The target is a lipoyl-binding domain-containing protein: MVVRAKIRKIFMPALSSTMTEGKIVSWTAAEGDRVSKEDAVVVVESDKADMDVETFHDGIVAAVLVPAGESAPVGAPIALLAESEEEV

The starting nanobody, numbered sequentially along its chain, is: QLQLVESGGGLVQPGGSLRLSCEASGSIFGIIYMAWYRQAPGKQRELVAWILSDGLLGYADSVKGRFTISRDNAKNTVYLQMNSLRPEDTAIYYCAAFNYLGGRGQLHWGKGTPVTVSS

This is the structural model for those sequences.
């Protein structure tokens, strides 16, 4: 049996119709944390409010690609999740 | 021990072009993300362009249409072709890569290559 990680991406969302980039306020989940589908993982600042961003997948936070206090464009990957996939 | 070495930076006039290269060596298996970030003096580092192992790629709005990221898998090298350069593109450009080895990975950074766009 070979265990392989499947990597999922968490992307910077468009939190308003005019948003082209977002600032990471804080990471709710840290590298190494296990998260479940629909858990909030990061707080992103838009023009008007801080917004929680939820994961669409279960997994372990494998990488934070945009640290708190930094910005990324809408649609950019901001974190990676590792899911275990078992395959023979 | 993934190592990243950037090259290709320099001084260029506005409207000019540069091609940055980032060669990965060492523990290169499992690289799933490579990207270019930049940091201008006194500013936050920002993600500029990125490419995933599945072929998905993208750019910051400020560089779309002017910069092109590409990857040569045989050489474990990512490129950033920068055209129509502007003074606001002046920054240290950093290559970053993420590899995933046995349950957890780490984002690795190069030392950076400076780019100055000035008359």
């Amino acid at each position: 049996m070979v265990v392989r990680a499947k990597i999922r991406k968490i992307f910077m969302p468009a939190l308003s119709s005019t948003m082209t980039e977002g600032k990471i306020v804080s990471w709710t989940a840290a590298e190494g944390d296990r998260v479940s589908k629909e858990d909030a993982v990061v707080v992103v600042e838009s023009d008007k409010a801080d917004m929680d961003v939820e994961t669409f997948h279960d997994g372990i936070v494998a990488a934070v690609l945009v640290p708190a206090g930094e910005s990324a464009p809408v649609g950019a990957p901001i974190a990676l999740l590792a899911e275990s996939e078992e395959e023979v | 021990q993934l190592q990243l070495v950037e090259s290709g930076g320099g001084l260029v006039q506005p409207g000019g072009s540069l091609r940055l290269s980032c060669e990965a060596s060492g523990s290169i298996f499992g690289i799933i993300y490579m990207a270019w970030y930049r940091q201008a003096p006194g500013k936050q580092r920002e993600l500029v362009a990125w490419i995933l192992s599945d072929g998905l790629l993208g750019y910051a709005d400020s560089v779309k249409g002017r910069f092109t990221i590409s990857r040569d898998n045989a050489k474990n090298t990512v490129y950033l072709q920068m055209n129509s350069l502007r003074p606001e593109d002046t920054a240290i450009y950093y290559c970053a890569a993420f590899n995933y080895l046995g349950g957890r990975g780490q984002l690795h950074w190069g030392k950076g290559t400076p780019v100055t766009v000035s008359s």

All structures and outcomes are computed rather than measured, with changes in binding judged by how a structure prediction model scores each variant's interface.

## Step 1: Positions 100 and 105

Problem. How does the binder fare with Y100→M/G105→W in CDR3?

Solution. It is far inferior by the score, so the starting design remains the template, the design to build on. Y100 lies against target A5, I7, A62 and A82, while G105 only grazes A62. The variant cannot be placed reliably; a lost ring or crowding by tryptophan could be responsible.

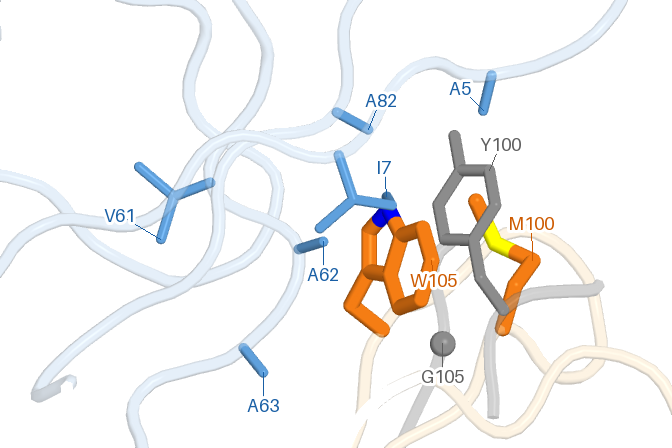
Y100→M/G105→W overlaid on the template's pose near target A5, I7 and A62, with old side chains gray, new ones orange and target residues blue. Dashes in these pictures mark polar contacts in a single prediction; a bond that most other predictions lack is treated as absent in the text.

## Step 2: Positions 52 and 106

Problem. What follows from L52→A/Q106→R, in CDR2 and CDR3?

Solution. The pair is far inferior and is discarded. L52 touches target K9, whereas Q106 has no lasting partner. Alanine may be too short to reach the lysine, but the variant's pose is uncertain and arginine may contribute.

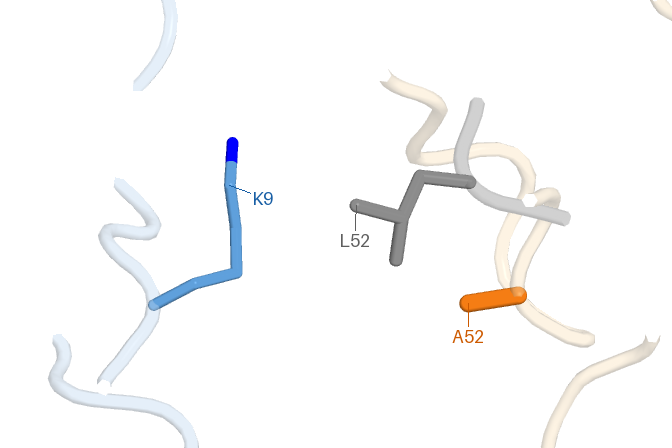
L52→A beside target K9.

## Step 3: Position 33

Problem. Does Y33→F in CDR1 change anything?

Solution. Yes, it is inferior by the score, and tyrosine stays. Y33 rests on target L65 and P77. Phenylalanine lacks only the hydroxyl, yet yields no dependable pose. The hydroxyl seems to matter, though the contacts do not show why.

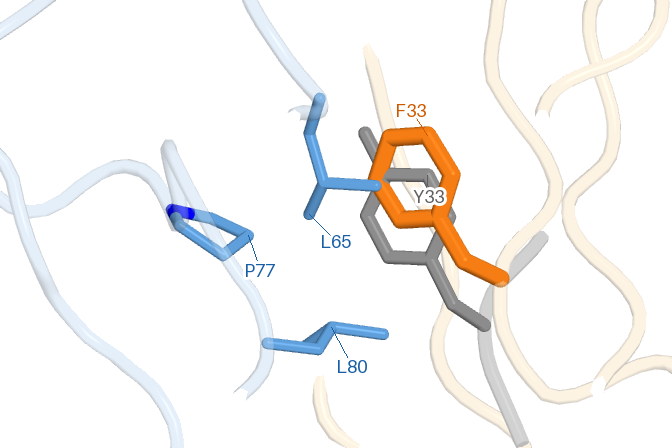
Y33→F with target L65, P77 and L80.

## Step 4: Positions 50 and 104

Problem. How does W50→Y/R104→K, in CDR2 and CDR3, compare?

Solution. The template is far superior and is retained. W50 covers target A76 and P77, while R104 makes no consistent contact. With the variant's placement unresolved, one can only infer that a smaller ring may cover this nonpolar loop poorly.

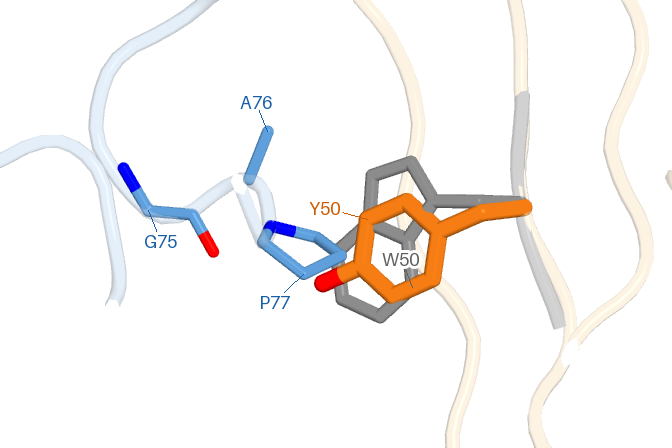
W50→Y on the template's pose, near target G75, A76 and P77.

## Step 5: Positions 34 and 52

Problem. What does M34→S/L52→F do in CDR1 and CDR2?

Solution. It is superior by the score and becomes the template. Residue 34 has no stable target contact in either form. Where L52 meets only target K9, F52 also reaches P77 and L80, and binder L56 now touches K9. The broader ring plausibly fills a hydrophobic patch, although S34 may share the credit.

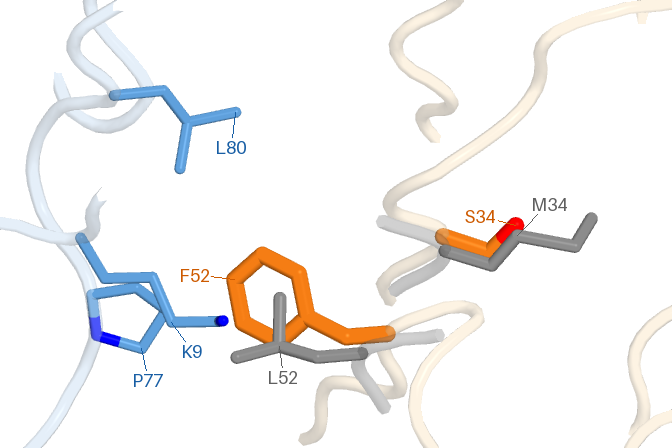
M34→S/L52→F with target K9, P77 and L80.

## Step 6: Position 32

Problem. What is the effect of I32→V in CDR1?

Solution. The two designs are about level by the score, so I32 stays. Valine, one carbon smaller, gives up the contact with target I7, which apparently contributes little.

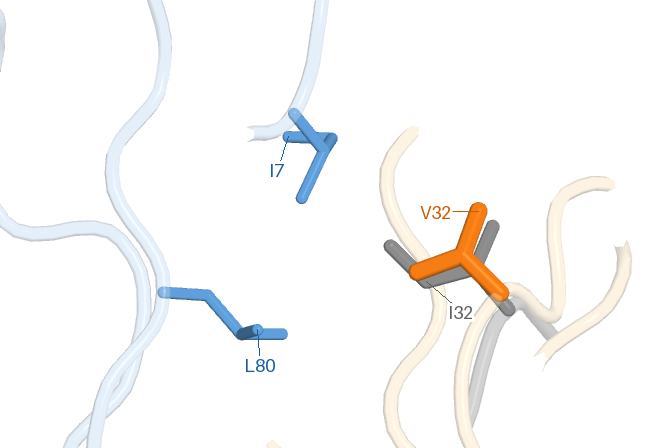
I32→V near target I7 and L80.

## Step 7: Positions 50 and 107

Problem. Where does W50→F/L107→M, in CDR2 and CDR3, stand?

Solution. It proves inferior and is dropped. W50 in this template spans target P73, A76 and P77, but F50 misses P73. M107 touches target L65 just as leucine does. The smaller ring is the likelier cause, consistent with step 4, though neither step isolates it.

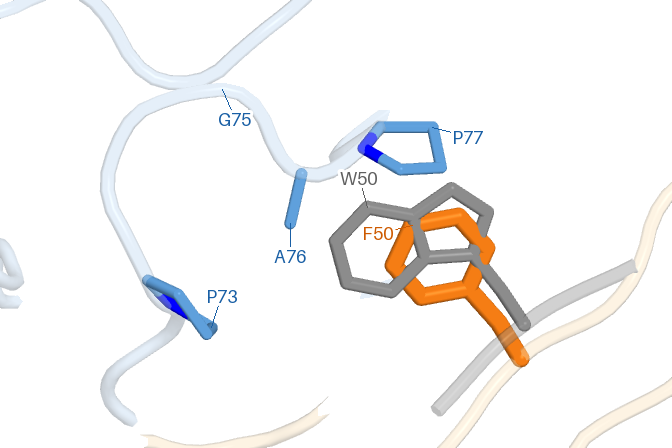
W50→F against target P73, A76 and P77.

## Step 8: Positions 54 and 107

Problem. What comes of D54→S/L107→F in the same two loops?

Solution. A far inferior design results, leaving the template unchanged. D54 forms a salt bridge with target K9, and L107 leans on target L65. Serine removes the charge and phenylalanine adds bulk; either might explain why no convincing pose emerges.

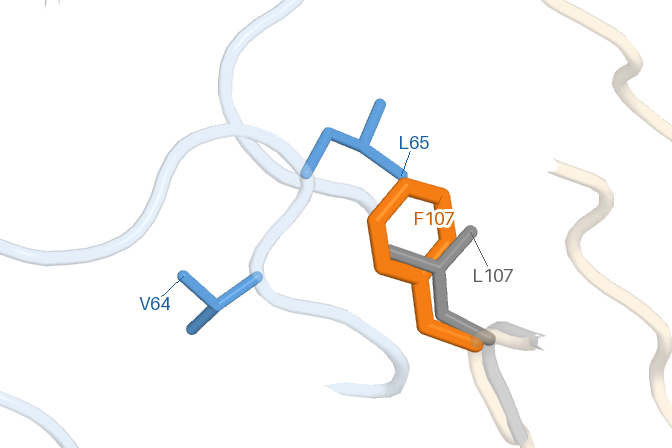
L107→F on the template's pose, beside target V64 and L65.

## Step 9: Position 52

Problem. How does F52→I in CDR2 perform?

Solution. By the score it is far inferior, so F52 is kept. The ring bridges target K9, P77 and L80, whereas the isoleucine variant has no settled position. A smaller, β-branched side chain probably cannot span that surface, however hydrophobic it is.

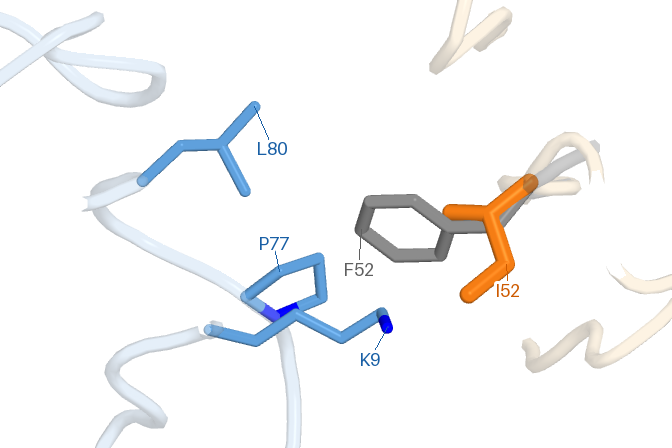
F52→I on the template's pose, with target K9, P77 and L80.

## Step 10: Positions 52 and 100

Problem. What about F52→L/Y100→W, in CDR2 and CDR3?

Solution. This pair is inferior and is not adopted. W100 meets the same target residues as tyrosine. L52 keeps target K9 but loses P77 and L80; binder L56 also leaves K9, while binder Y33 picks up P77. The losses again suggest a role for the F52 ring, without excluding a cost from tryptophan.

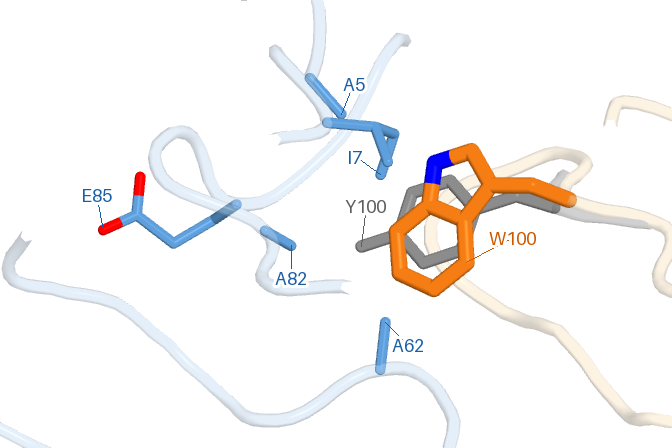
Y100→W among target A5, I7, A62 and A82.

## Step 11: Position 33

Problem. How does the binder respond to Y33→A in CDR1?

Solution. Alanine is far inferior by the score, and the template stands. Y33 sits against target L65, which a methyl group is unlikely to reach. Without the ring, the model finds no trustworthy arrangement.

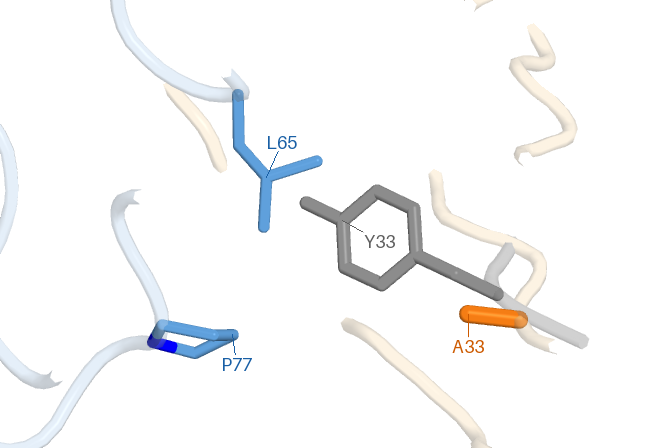
Y33→A near target L65 and P77.

## Step 12: Positions 54 and 56

Problem. What happens with D54→A/L56→V in CDR2?

Solution. The variant is far inferior and is set aside. D54 pairs with the charge of target K9, and L56 contacts target K9 and F11. The new pose is uncertain. As in step 8, the acid beside K9 disappears, a plausible cause, although valine's shorter reach may also matter.

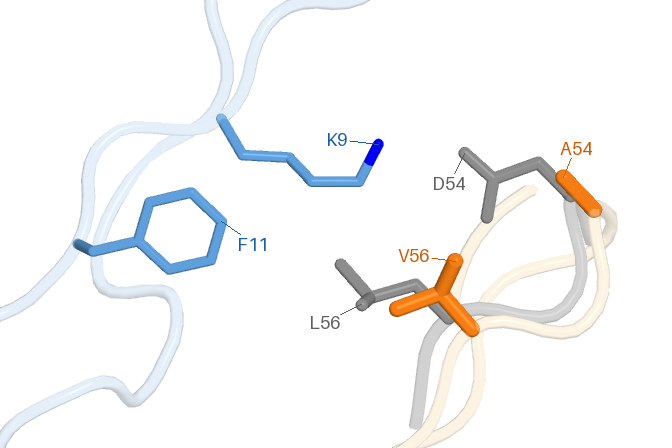
D54→A/L56→V on the template's pose, by target K9 and F11.

## Step 13: Positions 56 and 98

Problem. How does L56→E/F98→W, in CDR2 and CDR3, fare?

Solution. Superior by the score, it takes over as the template. E56 gives up target F11 but stays against K9 and adds a salt bridge to it. W98 covers target A62, A63 and L80, as F98 does, with a larger ring. Binder R104 now touches A62, and binder G105 forms a backbone hydrogen bond with it. Meanwhile, I32 loses target I7, and Y100 loses target A62 and A82. Charge pairing, fuller nonpolar coverage or both could explain the gain.

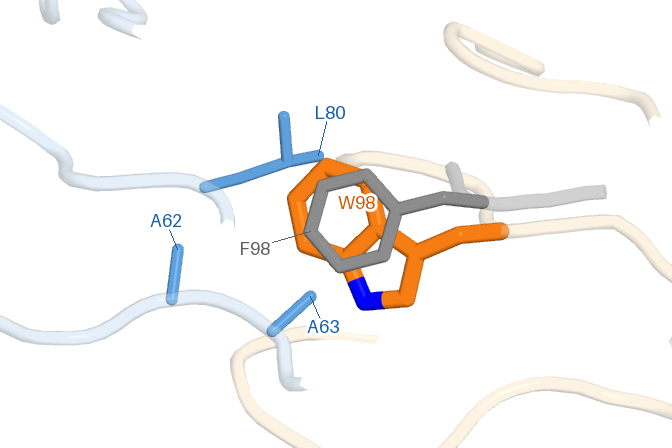
F98→W over target A62, A63 and L80.

## Step 14: Positions 33 and 56

Problem. What results from Y33→N/E56→A, in CDR1 and CDR2?

Solution. The score marks it far inferior, so neither substitution is kept. The ring against target L65 and an acid paired with target K9 vanish together, and no reliable pose remains. Earlier substitutions at 33 suggest that losing tyrosine could suffice.

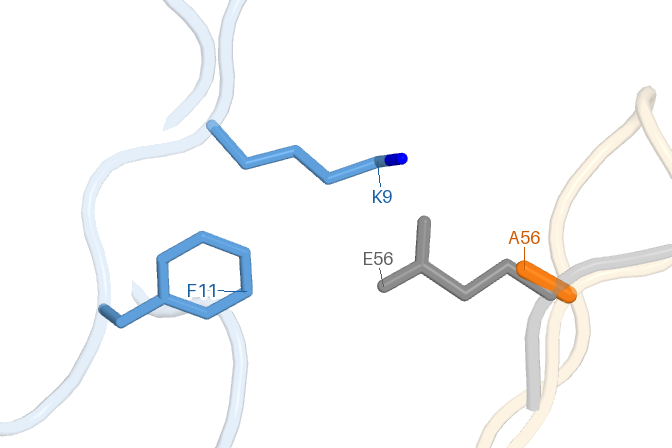
E56→A on the template's pose, near target K9 and F11.

## Step 15: Position 100

Problem. What does Y100→R do in CDR3?

Solution. Arginine is superior by the score and enters the template. Tyrosine's packing against target A5 and I7 gives way to a hydrogen bond with the A5 backbone. Binder R104 and G105 lose their contacts with target A62. A long, flexible hydrogen-bond donor seems to suit this spot well enough to outweigh those losses.

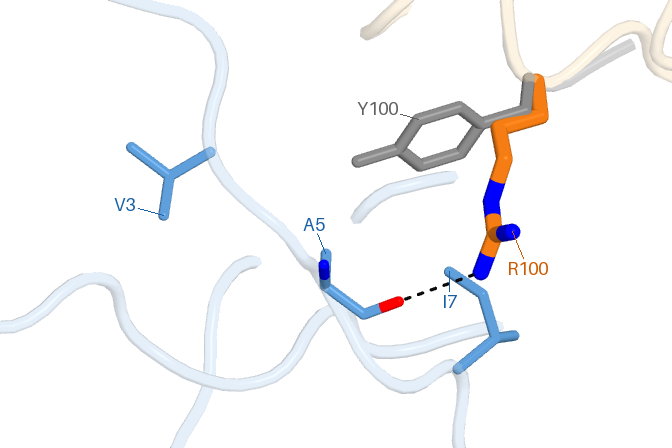
Y100→R beside target V3, A5 and I7.

## Step 16: Position 33

Problem. How does Y33→W in CDR1 compare?

Solution. It is far inferior, and Y33 remains. Tryptophan keeps target L65 and adds P77, while binder Q44 gains target K23. However, R104 loses its contact with target G32, and Q106 its backbone hydrogen bond to target E31. The larger ring may shift the binder at CDR3's expense.

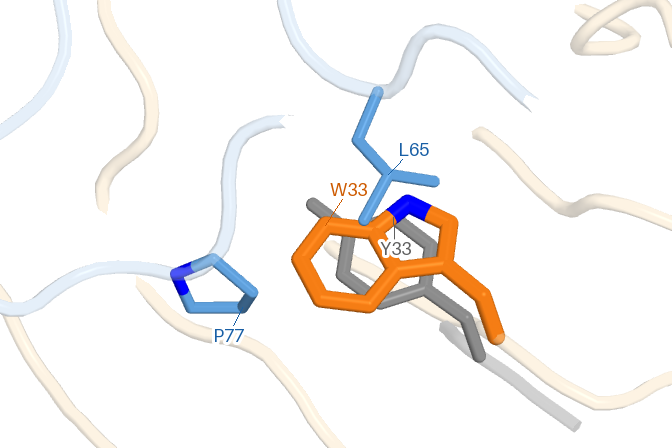
Y33→W with target L65 and P77.

## Step 17: Positions 56 and 106

Problem. What follows from E56→R/Q106→I, in CDR2 and CDR3?

Solution. This variant is far inferior by the score, and the template holds. E56 pairs with target K9, which arginine would be expected to repel. Isoleucine might also disturb Q106's backbone hydrogen bond to target E31. Without a credible pose, both explanations remain tentative.

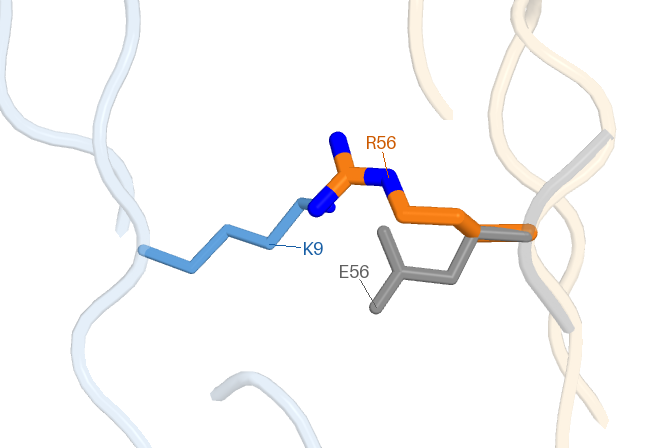
E56→R on the template's pose, next to target K9.

## What the target favors

The best design carries M34→S/L52→F/L56→E/F98→W/Y100→R. It is far superior to the start by the score, with a confidently predicted interface.

Its sequence is: QLQLVESGGGLVQPGGSLRLSCEASGSIFGIIYSAWYRQAPGKQRELVAWIFSDGELGYADSVKGRFTISRDNAKNTVYLQMNSLRPEDTAIYYCAAWNRLGGRGQLHWGKGTPVTVSS

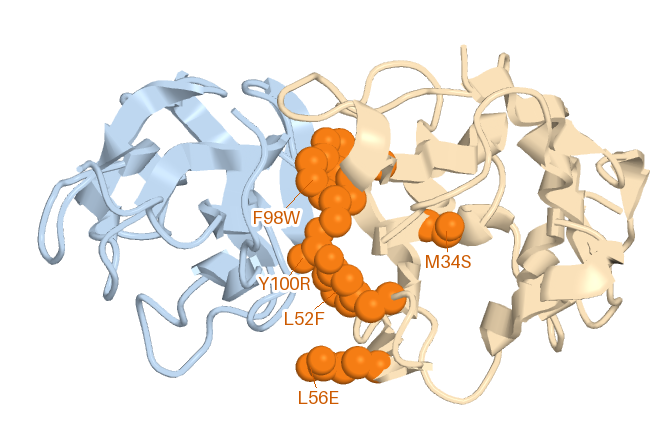
The final complex, with the target pale blue, the binder pale orange and side chains that differ from the start as orange spheres.

The predictions favor aromatic binder residues over the target's nonpolar surface: Y33 on L65, W50 across P73, A76 and P77, F52 between K9, P77 and L80, and W98 over A62, A63 and L80. They also favor acids at binder positions 54 and 56, near target K9, and arginine at 100, reaching the backbone of target A5. Support for S34, E56 and W98 comes only from paired substitutions.

The unchanged framework contributes modelled contacts too: Y37 hydrogen-bonds to the backbone of target L65, R45 forms a salt bridge with target E70, and R45 and L47 make backbone hydrogen bonds with target S71.

The predictions argue against replacing binder Y33, even with another aromatic, or putting an aliphatic side chain at 52. Less directly, they discourage shrinking W50, replacing L107, and removing or reversing the negative charges facing target K9.